The target was an ImmA/IrrE family metallo-endopeptidase from Clostridia.

Target sequence: MERHVLAHELGHAILHPKTNITYLESNTFYSKEKIEIAANTFAAELLIEDSLFDEYKNHAIEEMAATENLPIELIKIKLNYI

Starting minibinder sequence: SKTVEELIKELLRELKRLLKELRAGVSLEEVLKEVDEVFDKFIKEIAPLVSGEEVESMKFIQRNFKELVEQIHKEMQ

Predicted starting complex, target first:
Amino acid sequence: MERHVLAHELGHAILHPKTNITYLESNTFYSKEKIEIAANTFAAELLIEDSLFDEYKNHAIEEMAATENLPIELIKIKLNYI
Amino acid sequence: SKTVEELIKELLRELKRLLKELRAGVSLEEVLKEVDEVFDKFIKEIAPLVSGEEVESMKFIQRNFKELVEQIHKEMQ
Repeated sequence: MERHVLAHELGHAILHPKTNITYLESNTFYSKEKIEIAANTFAAELLIEDSLFDEYKNHAIEEMAATENLPIELIKIKLNYI
Repeated sequence: SKTVEELIKELLRELKRLLKELRAGVSLEEVLKEVDEVFDKFIKEIAPLVSGEEVESMKFIQRNFKELVEQIHKEMQ
């Protein structure tokens, strides 16, 4: 199983609404879309060090995604935080 | 005393550190040992704040994270 799939599923396990170990947003209800975004954010935080972008500074993000074998969505999430 | 949220943030910080160690060349065996130590501490600290079912979920999370470590190590080979 690919590392990004494992990291995404780990995010679901930690952030799952049925457990008291996760704190959901103060909103009354979470949508399915928000849960998936949170799991992808968790996966991006685990798998992508900020310094990785230094190695790809002269490359398109599509090339970075292909070389690292990561969904481009995870790379985009990290870029939105920096 | 720490909240559940604070404990989860600490866990995430430790898991990121362990993946950084793995990528820096620390052996798979040593990293997996550290994973067990980090989770043992986390489970001890969170157990009084959560249900027994939730403690079992954390053991499941520990196993899944070890699978992630192993997959990353395999990809580095």

All structures and outcomes here were computed, so prediction rather than experiment settled each comparison.

## Design 1: K16N and I46V

In the binder's first helix, K16 formed a salt bridge with target E45 and lay against target L46, while I46 in helix 2 had no consistent target contact. With K16N and I46V, the design came out behind in the prediction. No reliable binding position emerged. Asparagine is short and uncharged, so losing lysine's interactions was a plausible cause, although two residues changed together.

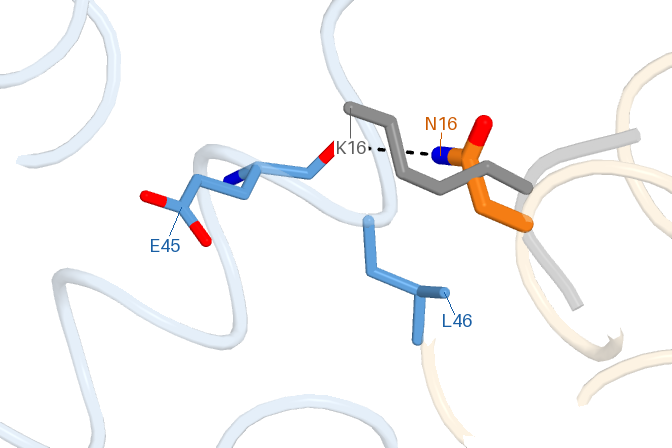
K16N beside target E45 and L46, with the old side chain in gray, the new one in orange and target residues in blue. Each close-up shows one of several predicted models, with close polar atoms joined by dashes; the text goes by what most predictions agree on, which may be fewer bonds.

## Design 2: R23K and I46V

I46V was next paired with R23K, which replaced a helix 1 arginine salt-bridged to target E49. The pair was predicted to be tolerated. K23 lost the bridge and only grazed target L47, while V46 stayed off the interface. This tolerance pointed to K16N as the likelier problem in design 1.

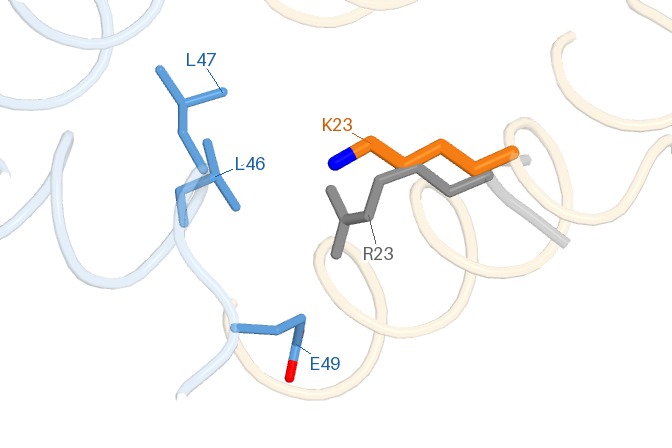
R23K with target L46, L47 and E49.

## Design 3: V4L and R23K

Here R23K, again replacing the partner of target E49, accompanied V4L at a helix 1 position outside the interface. The design came out level with the incumbent, still the starting sequence. L4 found no lasting partner and K23 brushed target L47, again suggesting that this salt bridge was dispensable.

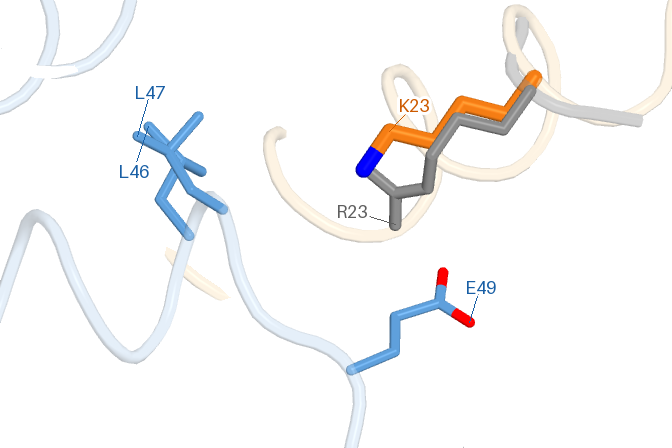
R23K near target L46, L47 and E49.

## Design 4: R23I

R23I alone exchanged the arginine facing target E49 for a hydrophobic, beta-branched residue. This variant was expected to be a weaker binder, and it could not be placed on the target with confidence. Since lysine had also given up the salt bridge, a likelier explanation was that isoleucine suited this polar edge less well than a long, flexible, positive side chain.

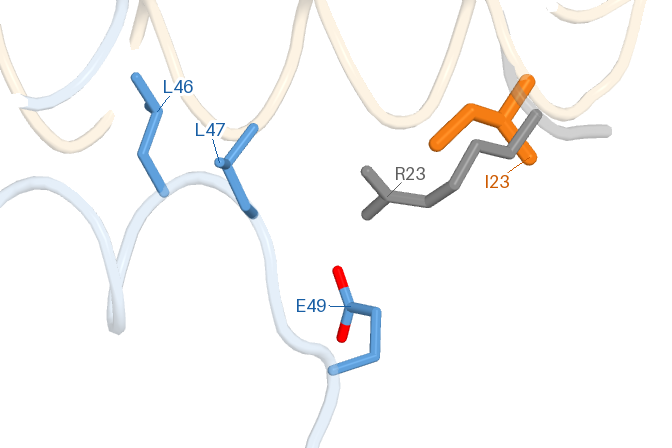
R23I with target L46, L47 and E49.

## Design 5: L19I and R23K

In helix 1, L19 rested on target L46, one turn from the bridge between R23 and target E49. Combining L19I with R23K left predicted binding essentially unchanged. I19 kept the contact, K23 skimmed target L47, and binder K16 added packing against target E45. Either leucine or its isomer apparently covered this hydrophobic spot adequately.

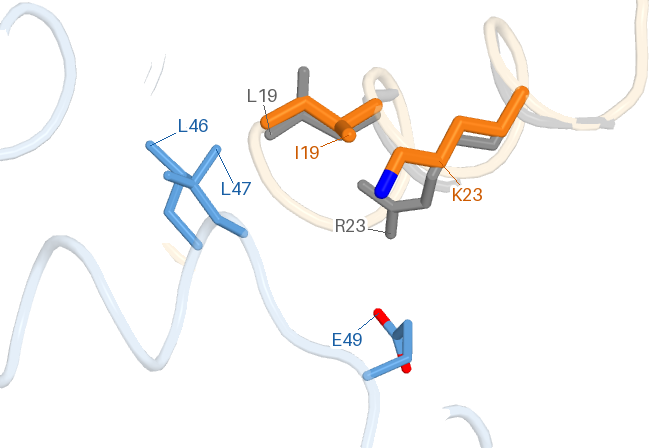
L19I and R23K beside target L46, L47 and E49.

## Design 6: V50I and I72P

V50I altered a binder loop residue with no regular target partner, and I72P replaced a helix 3 residue lying against target R3. Together they were predicted to destabilize the complex, and the starting sequence remained the incumbent. The modelled binding position was uncertain. Proline lacks the backbone hydrogen that helices use for hydrogen bonding, making it the likelier culprit, though it was not tested alone.

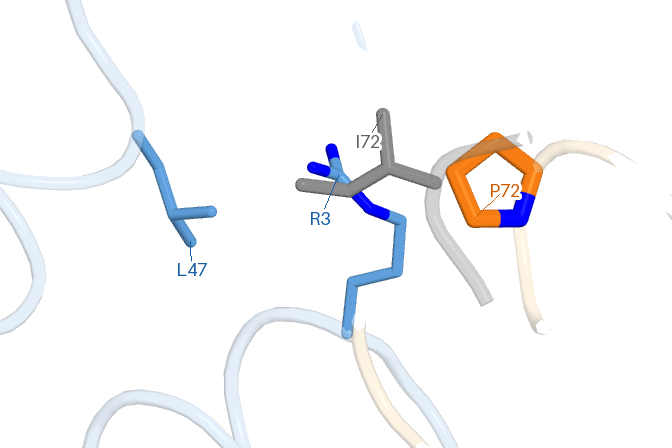
I72P with target R3 and L47.

## Design 7: K20R and N64I

K20R and N64I changed two marginal contacts: K20 in helix 1 just reached target E49, and N64 in helix 3 just reached target L10. The design was predicted to bind far more tightly and became the incumbent. R20 lay against E49 and formed a salt bridge with it, while I64 settled onto L10. Both charge pairing and a better hydrophobic match could have contributed.

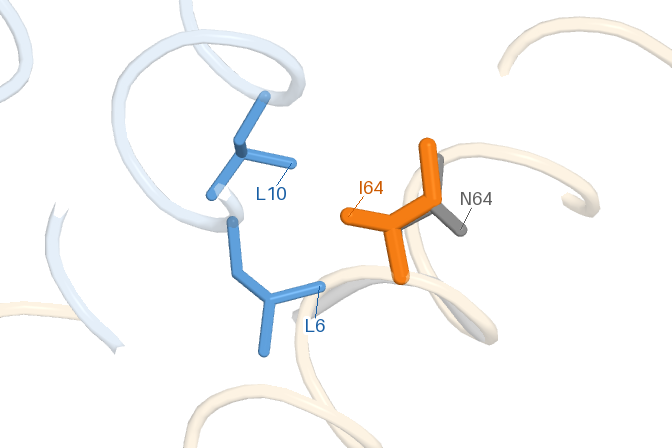
N64I beside target L6 and L10.

## Design 8: E53L and F65M

Both substitutions fell in helix 3, where E53 made no sustained target contact and F65 leaned on target L10. E53L with F65M was predicted to be advantageous, and both were carried forward. M65 still met L10, and L53 had no stable partner at this stage, so the contacts did not explain the gain.

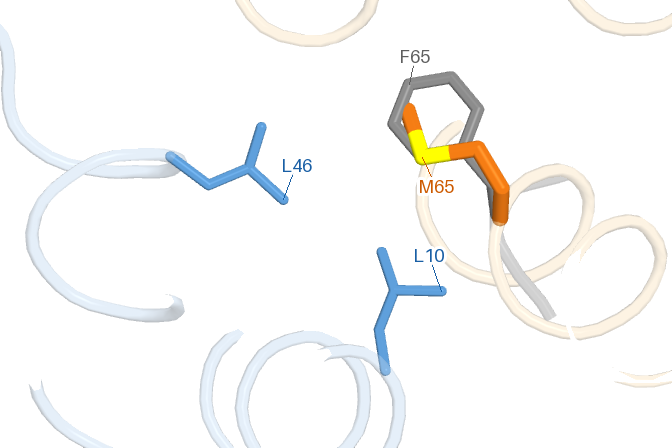
F65M with target L10 and L46.

## Design 9: I61A

I61A trimmed a helix 3 side chain that sat against target A13 and I14. The design came out ahead in the prediction and became the incumbent. A61 kept only the I14 contact, but binder I8 now reached target L15, binder I64 reached target L6, and binder S57 hydrogen-bonded to the backbone of target A13. Removing bulk may have let the helices seat more closely.

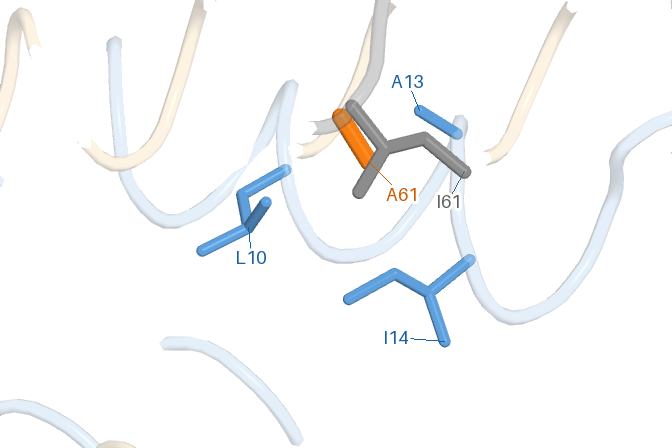
I61A facing target L10, A13 and I14.

## Design 10: R20Q

R20Q removed the helix 1 charge that paired with target E49. The substitution was predicted to be tolerated, but the incumbent kept R20. Glutamine still lay against E49 and hydrogen-bonded to it, suggesting that a neutral polar contact could stand in for the salt bridge.

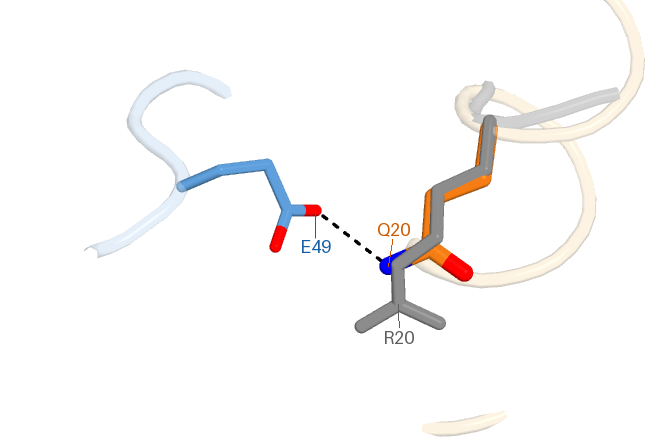
R20Q beside target E49.

## Design 11: Q71Y

Q71Y put an aromatic ring late in helix 3, where glutamine touched target M1, R3 and L6. Predicted binding was about the same. Y71 contacted target M1, E2 and R3 and hydrogen-bonded to E2. However, binder L68 lost target A7, and binder E75 lost its salt bridge with target R3, so gains and losses may have cancelled.

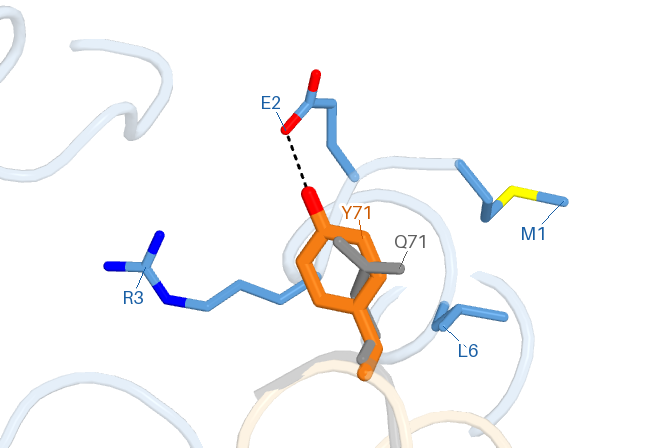
Q71Y among target M1, E2, R3 and L6.

## Design 12: V31I

V31I slightly enlarged a helix 2 residue that lay away from the target. The result was expected to be neither a stronger nor a weaker binder. I31 also stayed clear of the interface, which probably explained why this conservative change mattered so little.

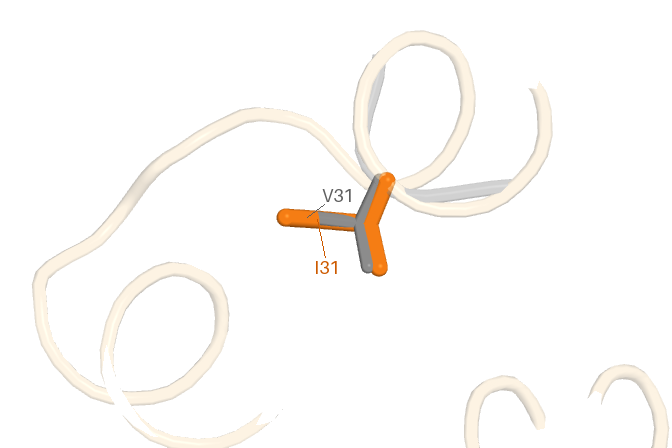
V31I, with no target residue close enough to be drawn.

## Design 13: E67D and E75I

In helix 3, E67 rested against target L6, while E75 formed a salt bridge with target R3 near the like-charged target E2. E67D with E75I finished even with the incumbent in the prediction. D67 retained L6 and I75 lay along R3, but binder Q71 lost its contacts with target M1, R3 and L6. Relief of repulsion may have offset the lost bridge and packing.

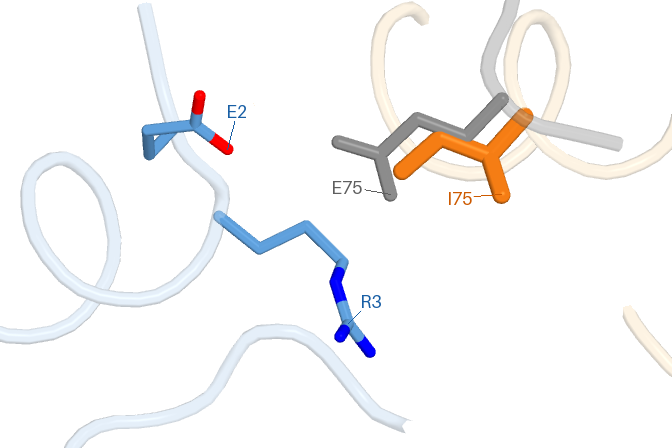
E75I near target E2 and R3.

## Design 14: L68M

L68M replaced a helix 3 leucine nestled among target R3, L6, A7 and L47. It was predicted to be tolerated, without benefit. M68 touched the same residues except that target L46 replaced L47, while binder Q71 lost target R3 and L6. The site seemed to accept either hydrophobic side chain.

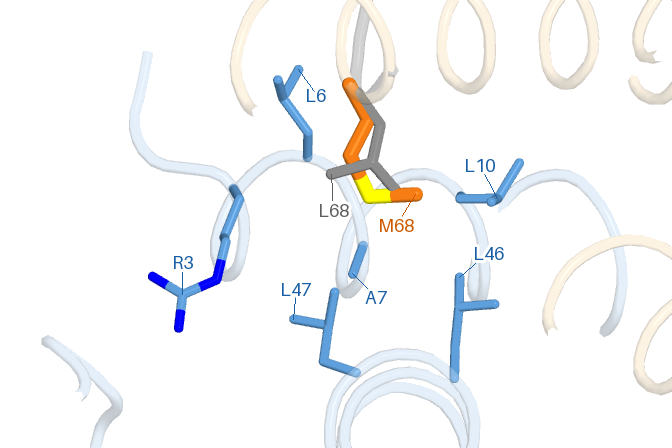
L68M among target R3, L6, A7, L10, L46 and L47.

## Design 15: L15E

L15E introduced a charge in helix 1, where leucine made only glancing contact with target L10 and L46. The prediction showed little change, and the incumbent stood. E15 lightly brushed target L10, I14, F42 and L46, and binder M58 gained contact with target I14. The glutamate perhaps stayed exposed enough to avoid the cost of burying a charge.

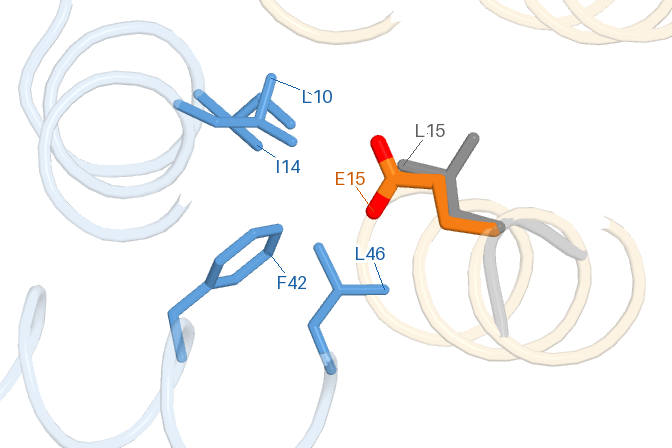
L15E with target L10, I14, F42 and L46.

## Design 16: I64W and L68D

I64W and L68D changed adjacent turns of helix 3, where I64 covered target L6, E9 and L10, and L68 met target R3, L6, A7 and L47. The design was predicted to bind far more weakly and was set aside. W64 added target M1, D68 lost L47 but hydrogen-bonded to the A7 backbone, and binder F42 reached target I14. Burying aspartate among nonpolar groups, crowding by tryptophan, or both probably outweighed these new contacts.

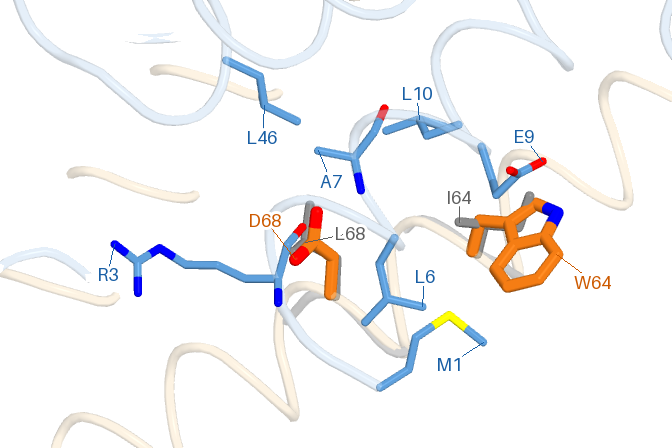
I64W and L68D with target M1, R3, L6, A7, E9, L10 and L46.

## The resulting binder

Design 9 was the best overall, carrying K20R, E53L, I61A, N64I and F65M. Its interface was confidently modelled, and it was expected to be a much stronger binder than the starting sequence.

Final sequence: SKTVEELIKELLRELKRLLRELRAGVSLEEVLKEVDEVFDKFIKEIAPLVSGLEVESMKFAQRIMKELVEQIHKEMQ

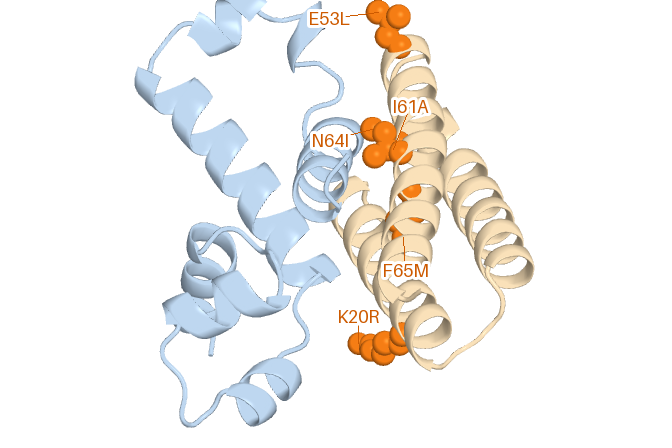
The whole final complex, with the target in pale blue, the binder in pale orange and side chains that differ from the start as orange spheres.

The predictions favored a hydrophobic face on binder helix 3, with medium-sized side chains at 64, 65 and 68 covering target L6, A7 and L10, and a small residue at 61 against target I14. In the final model, binder L53, E54 and S57 extended this face toward target A13, P17, K18 and I21, while binder Q71, I72 and E75 gathered around target R3.

On helix 1, they favored nonpolar residues at 8, 11, 12 and 19 against target I14, L15, F42 and L46. Long polar side chains bordered this patch: lysine at 16 for target E45, arginine or glutamine at 20 for target E49, and arginine or lysine at 23.

The predictions argued against isoleucine at binder position 23. On the less certain evidence of paired substitutions, they also disfavored asparagine at 16, proline at 72, and tryptophan at 64 combined with aspartate at 68.